The target is a cupin domain-containing protein from Fodinicola feengrottensis.

Target sequence: MRFLDLPAAQGRQVDRFDSVGVTALGLVRTTYSVTTLRVQAGGLIGRHAATQPQLLVIIAGRGWTSGDDGARVAIEAGQAVFFEAGEEHETGSDTGLTALALESDDLPVRDL

Starting nanobody (VHH) binder, numbered sequentially: EVQLVESGGGLVQAGGSLRLSCVASGITDDLIVMAWYRQPPGNERDWVATIVLGLAFYADSVKGRFTVSRDNAKNTLYLQMNSLEPEDTATYYCWDFLGMIWGQGTLVTVSS

Modelled complex:
């Protein structure tokens, strides 16, 4: 049995896509890339296209997200949002949120 | 298509424990992000916990008392509920985010 420390203070600030107040905490690579994203109050994960199918799972706090149409939809802990590959999206929070971003070509595309 | 069936609910006294099960069947290779929700009588469905590739996250109201685990060999998601309180009385539902499917629910009643 081995204990691993993942201290938040060693997270990387996210500067891509004109993001503001976002820290990436830990990256796990398997058949999925899993990134913990901490968005501070007033923070923004700037608009960009998903390079792979992405499931954004909200685990703390609340905020908003928007897809290709730009319309903001409220999100909070316990919710998740699916973005298709190539879909432009943007996520922000007035009060802060923490999310897990799961990315993989193996995520199923939704058929309706 | 995945199907989810919850079980293990029942009547328990305050301070007691129960373990709920959610058995998944059908096409189960998409069970990457799953959750437990609960619906108290006469109220809306509330988030309880989410599991992402073995990482568990909890609503504040259940932290320290409830534990989510998964047995991949049995395609079963568990919710261990300890130190139960009357406010935990609800129908408990299993949810698969990628399949967008609910189970049928299992009733937990916690008496004083």
């Amino acid at each position: 049995m081995r204990f691993l420390d993942l201290p938040a203070a060693q997270g990387r600030q996210v500067d891509r896509f004109d993001s503001v107040g976002v820290t990436a905490l830990g990256l796990v690579r398997t058949t999925y890339s899993v990134t913990t994203l901490r968005v501070q109050a007033g923070g923004l994960i700037g608009r960009h296209a998903a390079t792979q199918p992405q499931l954004l799972v909200i685990i703390a706090g609340r905020g908003w997200t928007s897809g290709d149409d730009g319309a903001r939809v409220a999100i909070e802990a316990g919710q998740a949002v699916f973005f298709e590959a190539g879909e432009e999206h943007e996520t922000g929070s007035d009060t802060g949120l923490t999310a897990l971003a799961l990315e993989s070509d193996d995520l199923p595309v939704r058929d309706l | 298509e995945v199907q989810l069936v919850e079980s293990g609910g029942g009547l328990v006294q305050a301070g007691g424990s129960l373990r709920l099960s959610c058995v998944a069947s059908g096409i189960t290779d998409d069970l990457i992000v799953m959750a437990w929700y609960r619906q108290p009588p006469g109220n809306e469905r509330d988030w309880v916990a989410t599991i992402v590739l073995g990482l568990a996250f909890y609503a504040d109201s259940v932290k320290g008392r409830f534990t989510v685990s998964r047995d991949n060999a049995k395609n079963t998601l568990y919710l261990q509920m300890n130190s139960l309180e009357p406010e935990d009385t609800a129908t408990y539902y299993c949810w698969d985010f990628l399949g967008m499917i609910w189970g049928q629910g299992t009733l937990v009643t916690v008496s004083s």

All structures and binding effects here are computational predictions, not experimental measurements.

L98F/M100L on the binder: predicted binding is down against the starting design. In CDR3, L98 lies against target L55, L107, P108 and R110 and makes a backbone hydrogen bond with R110, which binder M100 also touches. The variant cannot be placed reliably, so its contacts are unknown. A rigid phenyl ring may fit this largely aliphatic patch less well than leucine.

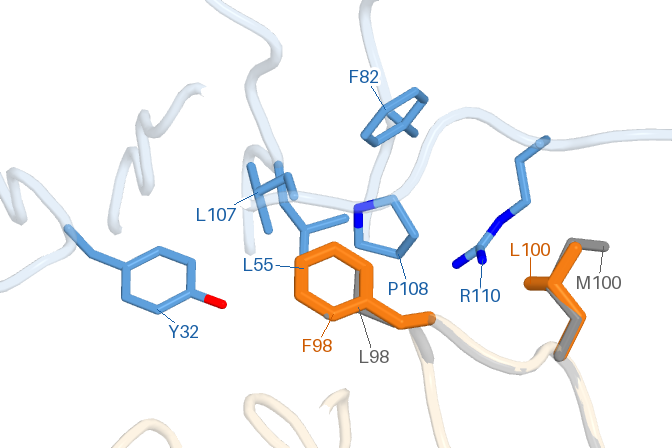
L98F/M100L on the parent's pose, near target L55, L107, P108 and R110, with old side chains gray, new ones orange and target residues blue. The close-ups each come from a single predicted structure, whose polar contacts are dashed; the text counts only contacts that most of the models share.

Carrying I32M/V52L/L98E, the binder is predicted to interact with the target more weakly than its parent, still the starting design. Binder I32 in CDR1 originally meets target Y32, and V52 in CDR2 meets target L100 and L102. No dependable pose emerges. Placing the charge of E98 beside target L55 and L107 is a plausible cost, although the other mutations may contribute.

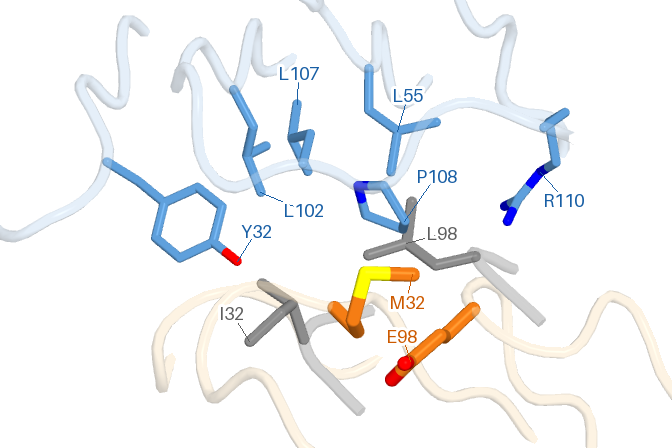
L98E and I32M on the parent's pose, near target Y32, L55, L107 and P108.

D29S/I32L/F97Y probably brings a gain in computed affinity, and this variant becomes the parent. In CDR3, F97 rests on target Q79 and A80, whereas Y97 lies against G78 and A80 and hydrogen bonds to the G78 backbone. Binder L32 keeps the contact with target Y32, and S29 grazes target P108, where D29 had no stable partner. Elsewhere, binder L98 now pairs backbone to backbone with target R110, while some packing on target L55, V57 and L102 is lost. The added hydroxyl is an attractive explanation, but it is not tested alone.

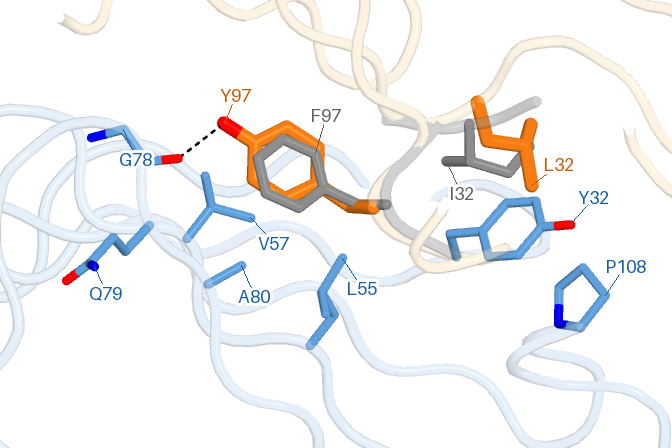
F97Y and I32L with target Y32, G78, Q79 and A80.

A56T/G99M on the binder: predicted binding is about flat, and the parent is kept. Position 56 in CDR2 makes no lasting contact as either alanine or threonine. In CDR3, M99 reaches target R110, which glycine does not, but the added packing brings no evident benefit in this pairing.

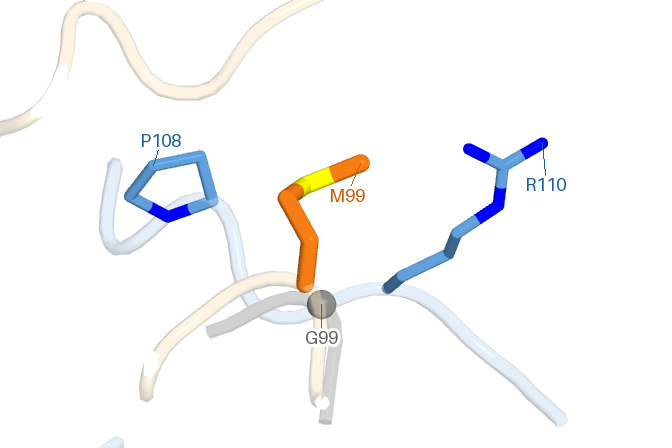
G99M with target P108 and R110.

With S29Y/V33E/L53M, the modelled interaction is far weaker than the parent's. Binder V33 normally sits on target L55, binder L53 on target Y32 and L102, and S29 at the edge of target P108. The variant has no trustworthy pose. A carboxylate at position 33 would be costly to strip of water against a leucine, which may explain part of the loss.

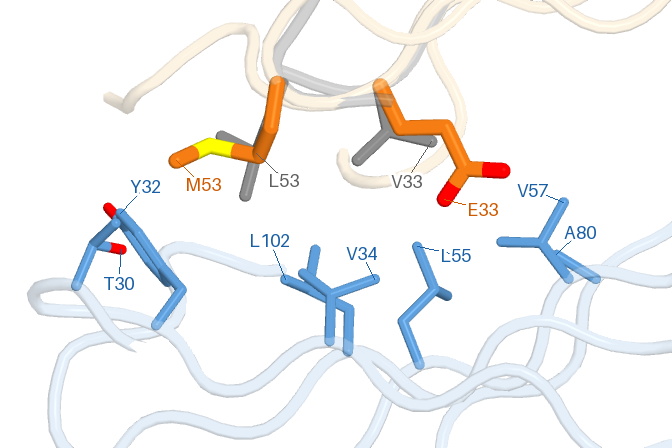
L53M and V33E on the parent's pose, near target Y32, L55 and L102.

V33I/T50V/F57N probably causes a large loss in predicted affinity. In the parent's CDR2, F57 covers target I59 and L100 and T50 brushes target V57 and G78, while V33 in CDR1 meets target L55. The new contacts cannot be assigned with confidence. Small, polar asparagine would presumably leave exposed the hydrophobic surface that the ring covers.

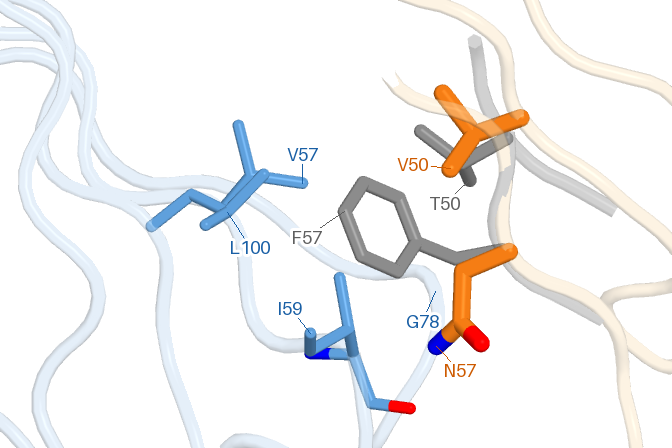
F57N and T50V on the parent's pose, near target V57, I59, G78 and L100.

Y97W/L98F/M100L on the binder: computed binding is sharply down against the parent. Tryptophan lacks the hydroxyl of Y97, which bonds to target G78, and phenylalanine replaces a leucine fitted against target L107, P108 and V109. Binder M100 only skims target R110. No reliable pose is found. L98F/M100L again accompanies a loss, and larger rings at adjacent positions may crowd CDR3.

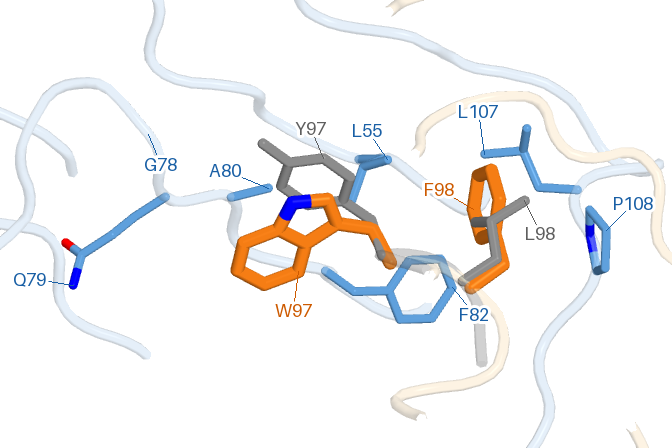
L98F and Y97W with target L55, G78, A80, L107 and P108.

Carrying L32A/T50V/Y97L, the binder is expected to hold the target more weakly than the parent does. Its placement is uncertain, so any explanation rests on the parent's contacts. Alanine has less reach toward target Y32, and leucine cannot reproduce the tyrosine's hydrogen bond to target G78. T50V also removes a hydroxyl close to target V57 and G78.

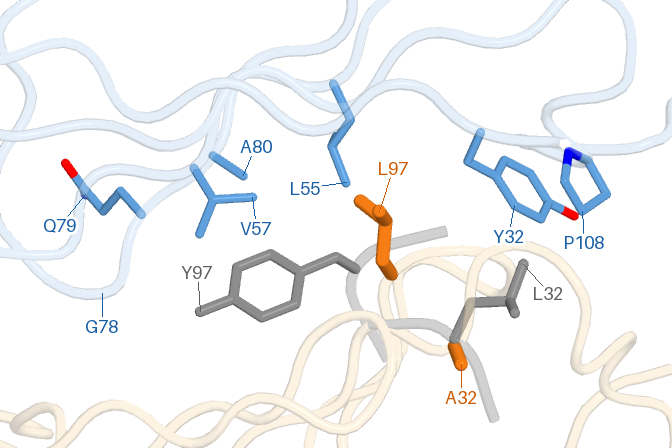
Y97L and L32A on the parent's pose, near target Y32, G78 and A80.

L55M/G99M/M100R is a probable gain in modelled affinity, and all three mutations are carried forward. Unlike glycine, binder M99 lies against target R110 and makes a backbone hydrogen bond with it. Binder position 100 trades a glancing contact with R110 for packing on target L112, plausibly through arginine's long aliphatic stem. In CDR2, M55 lightly touches target V34, as leucine did, and also target L100. Since G99M gave no gain alongside A56T, the benefit may depend on its new companions.

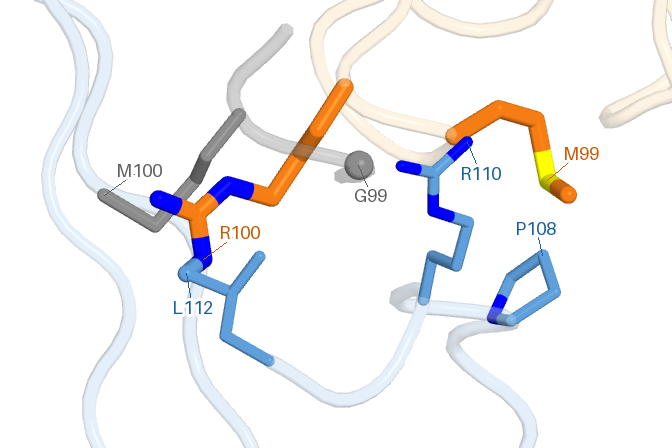
G99M and M100R with target P108, R110 and L112.

F57W/M99S/I101D on the binder: predicted binding is far below that of the new parent. W57 still covers target I59 and L100, but S99 keeps only a trace of the contact with target R110, and D101 loses the faint one made by I101. Binder Y97 also loses its hydrogen bond to target G78, and framework W47 leaves target I59. New CDR1 contacts, including a hydrogen bond from D30 to target Y32, apparently do not compensate.

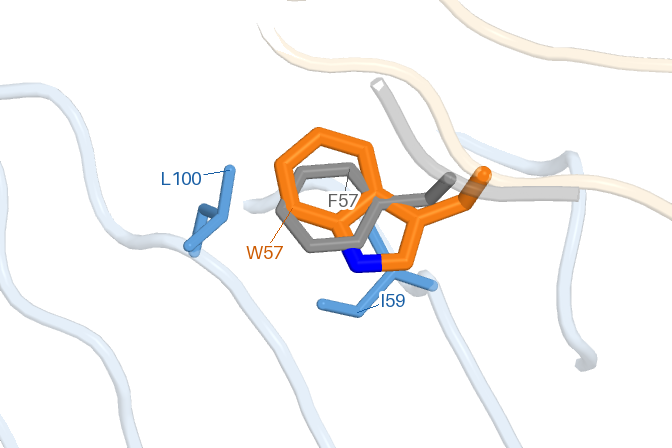
F57W with target I59 and L100.

With S29D/Y97F/R100M, which restores three starting residues, the computed interaction is much weaker than the parent's. F97 returns to target Q79 and A80, giving up the hydrogen bond to G78 and the packing on V57 and G78. Binder M100 leaves target L112 and only grazes V109 and R110, and D29 loses the light touch on target P108. The result supports a role for binder Y97 and R100 without separating their contributions.

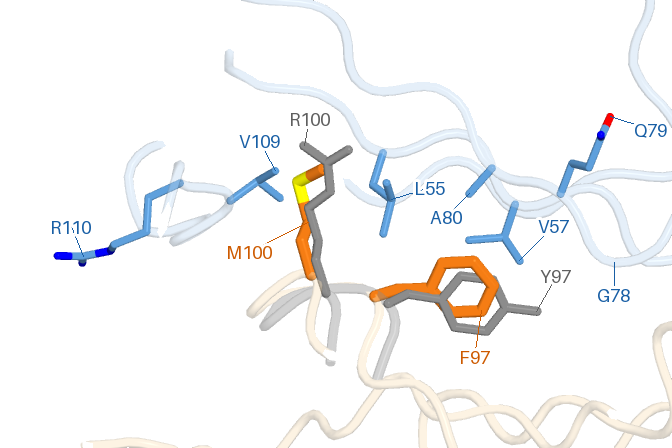
Y97F and R100M with target V57, G78, Q79, A80, V109 and R110.

L32D/V33I probably means a large drop in predicted affinity. The binder adopts a different pose, in which D32 has no stable contact and I33 meets target V57 in place of L55. Aspartate is a poor substitute for leucine against the ring of target Y32, and that may drive the change. V33I, however, also appeared in an earlier large loss and may share responsibility.

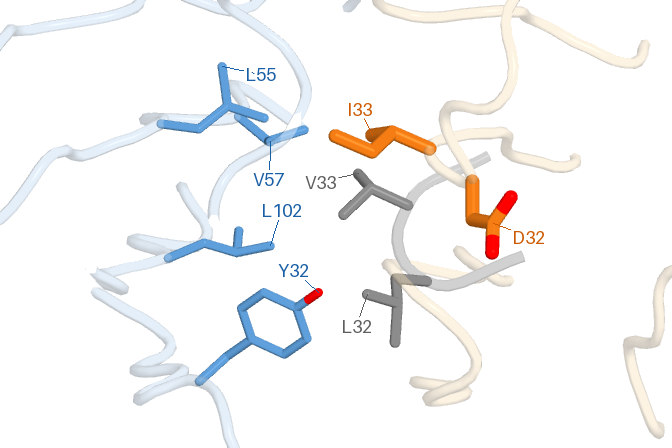
V33I and L32D with target Y32, L55, V57 and L102.

M55V/F57Y/I101D on the binder: modelled binding is steeply down against the parent. V55 loses the light contacts with target V34 and L100, Y57 keeps target L100 but loses I59, and D101 no longer touches target R110. The pose shifts, and binder Y97 gives up its hydrogen bond to target G78. Both variants that combine I101D with a larger residue at 57 lose this bond, so either change could be the cause.

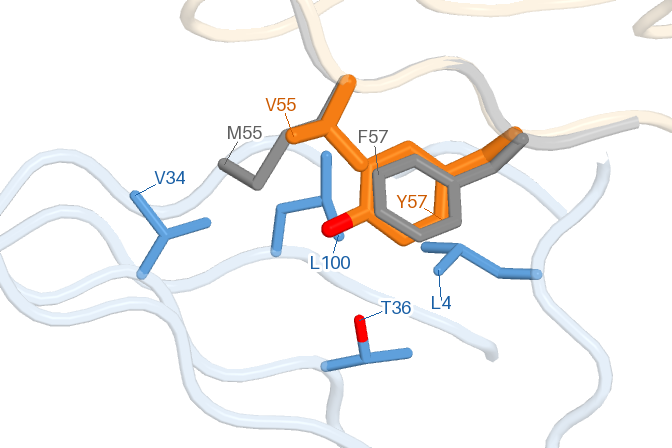
F57Y and M55V with the parent laid onto the new pose, near target L4, V34, T36 and L100.

Carrying V52I/R100I, the binder forms a weaker predicted interaction than the parent. I52 retains target L100 and adds target V57, while binder I100 rests on target L112 just as arginine does. These contacts do not explain the loss.

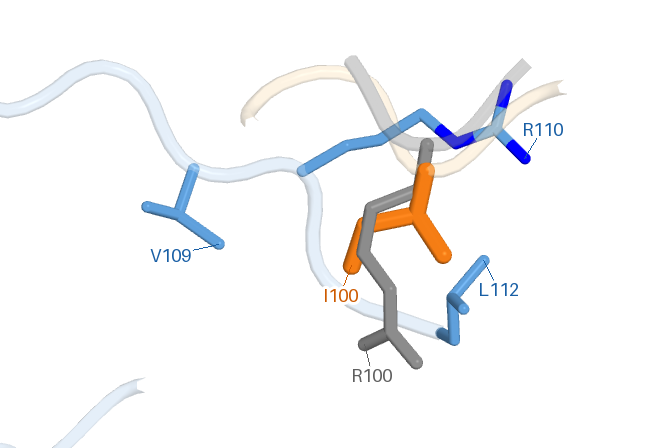
R100I with target V109, R110 and L112.

L32R/F57L/R100P is probably a loss in computed affinity. The binder docks differently, with R32 away from target Y32 and P100 away from target L112. Binder L57 keeps target L100 but exchanges I59 for L6. Charges of both signs at binder position 32 now coincide with an altered pose, suggesting a preference for a nonpolar side chain, although proline may also distort CDR3.

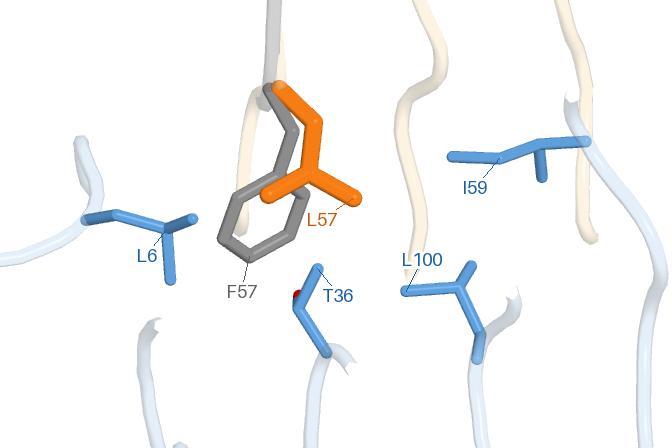
F57L with the parent laid onto the new pose, near target L6, T36, I59 and L100.

V33A/G54E on the binder: predicted binding is up, and this variant becomes the parent. A33 only grazes target L55, where valine sat firmly, and position 54 in CDR2 has no stable contact before or after. The new contacts appear elsewhere, as binder Y97 reaches target L55 and binder M55 settles onto target V34. A smaller residue at 33 may let its neighbors seat more closely, but a contribution from E54 cannot be excluded.

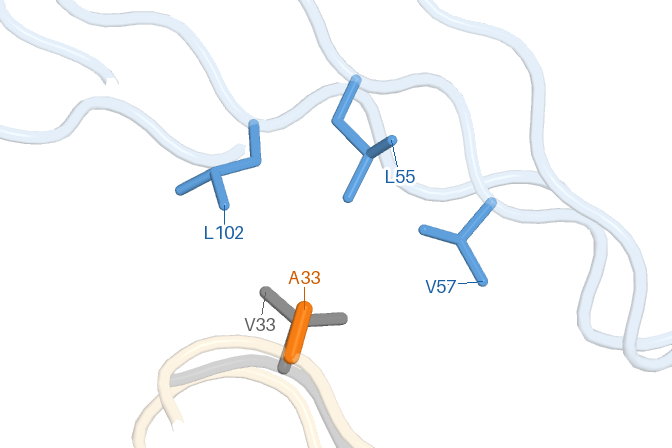
V33A with target L55, V57 and L102.

With T50Y/R100Q, the interaction is expected to be far weaker than the parent's. Binder T50 just reaches target V57 and G78, and R100 lies on target L112. The variant yields no convincing pose. A tyrosine at 50 may be too large for the space beside target G78, and the shorter glutamine may offer L112 less surface.

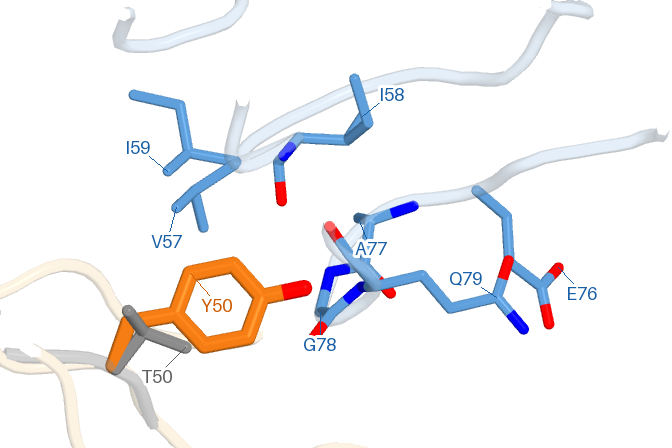
T50Y on the parent's pose, near target V57, I59, A77 and G78.

S29R/L32Y/I101M probably lowers modelled affinity. R29 makes fuller contact with target P108 than serine does, but binder Y32 loses the leucine's packing on target Y32 and P108, and M101 loses a slight contact with target R110. Binder L31 moves onto target Y32, L102 and L107, while packing is lost between binder Y37, W47 and L98 and target G78, I59 and L55, respectively. CDR1 appears to gain contacts at the expense of the rest of the interface.

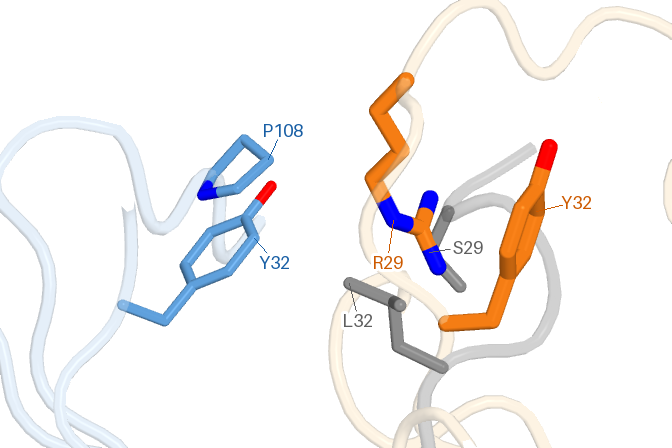
L32Y and S29R with target Y32 and P108.

The best design is the one produced by V33A/G54E. It carries D29S/I32L/V33A/G54E/L55M/F97Y/G99M/M100R relative to the start and is predicted to bind far better, with moderate confidence in the modelled interface.

Final sequence: EVQLVESGGGLVQAGGSLRLSCVASGITSDLLAMAWYRQPPGNERDWVATIVLEMAFYADSVKGRFTVSRDNAKNTLYLQMNSLEPEDTATYYCWDYLMRIWGQGTLVTVSS

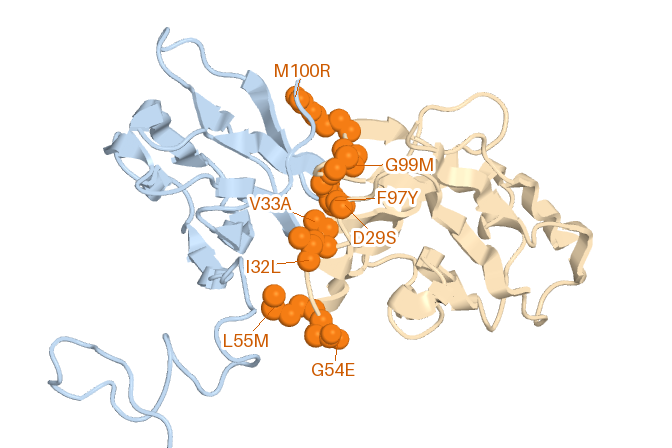
The final complex, with the target pale blue, the binder pale orange and side chains that differ from the start as orange spheres.

The predictions favor a mostly hydrophobic binding face, secured by hydrogen bonds to the target backbone. In CDR3, they favor tyrosine at 97, which bonds to target G78 and covers L55, V57 and A80, and leucine at 98, which fits target L55, L107 and P108 and pairs with the R110 backbone. The long side chains of binder M99 and R100 extend the interface along target P108, R110 and L112. Framework Y37 also bonds to target G78, and framework W47 covers target I59, A77 and G78. The other loops are best served by leucine at 32 against target Y32, phenylalanine at 57 against target I59 and L100, a small residue at 33, and nonpolar V52, L53 and M55 facing target L100, Y32 and V34.

Because every variant combines mutations, the preferences at single positions remain inferences. The predictions disfavor charge at binder positions 32, 33 and 98, aromatic rings at 32, 50 and 98, aspartate at 101, and replacement of Y97 or F57. They also give little reward to extra contacts that come with a loosened hold around target G78.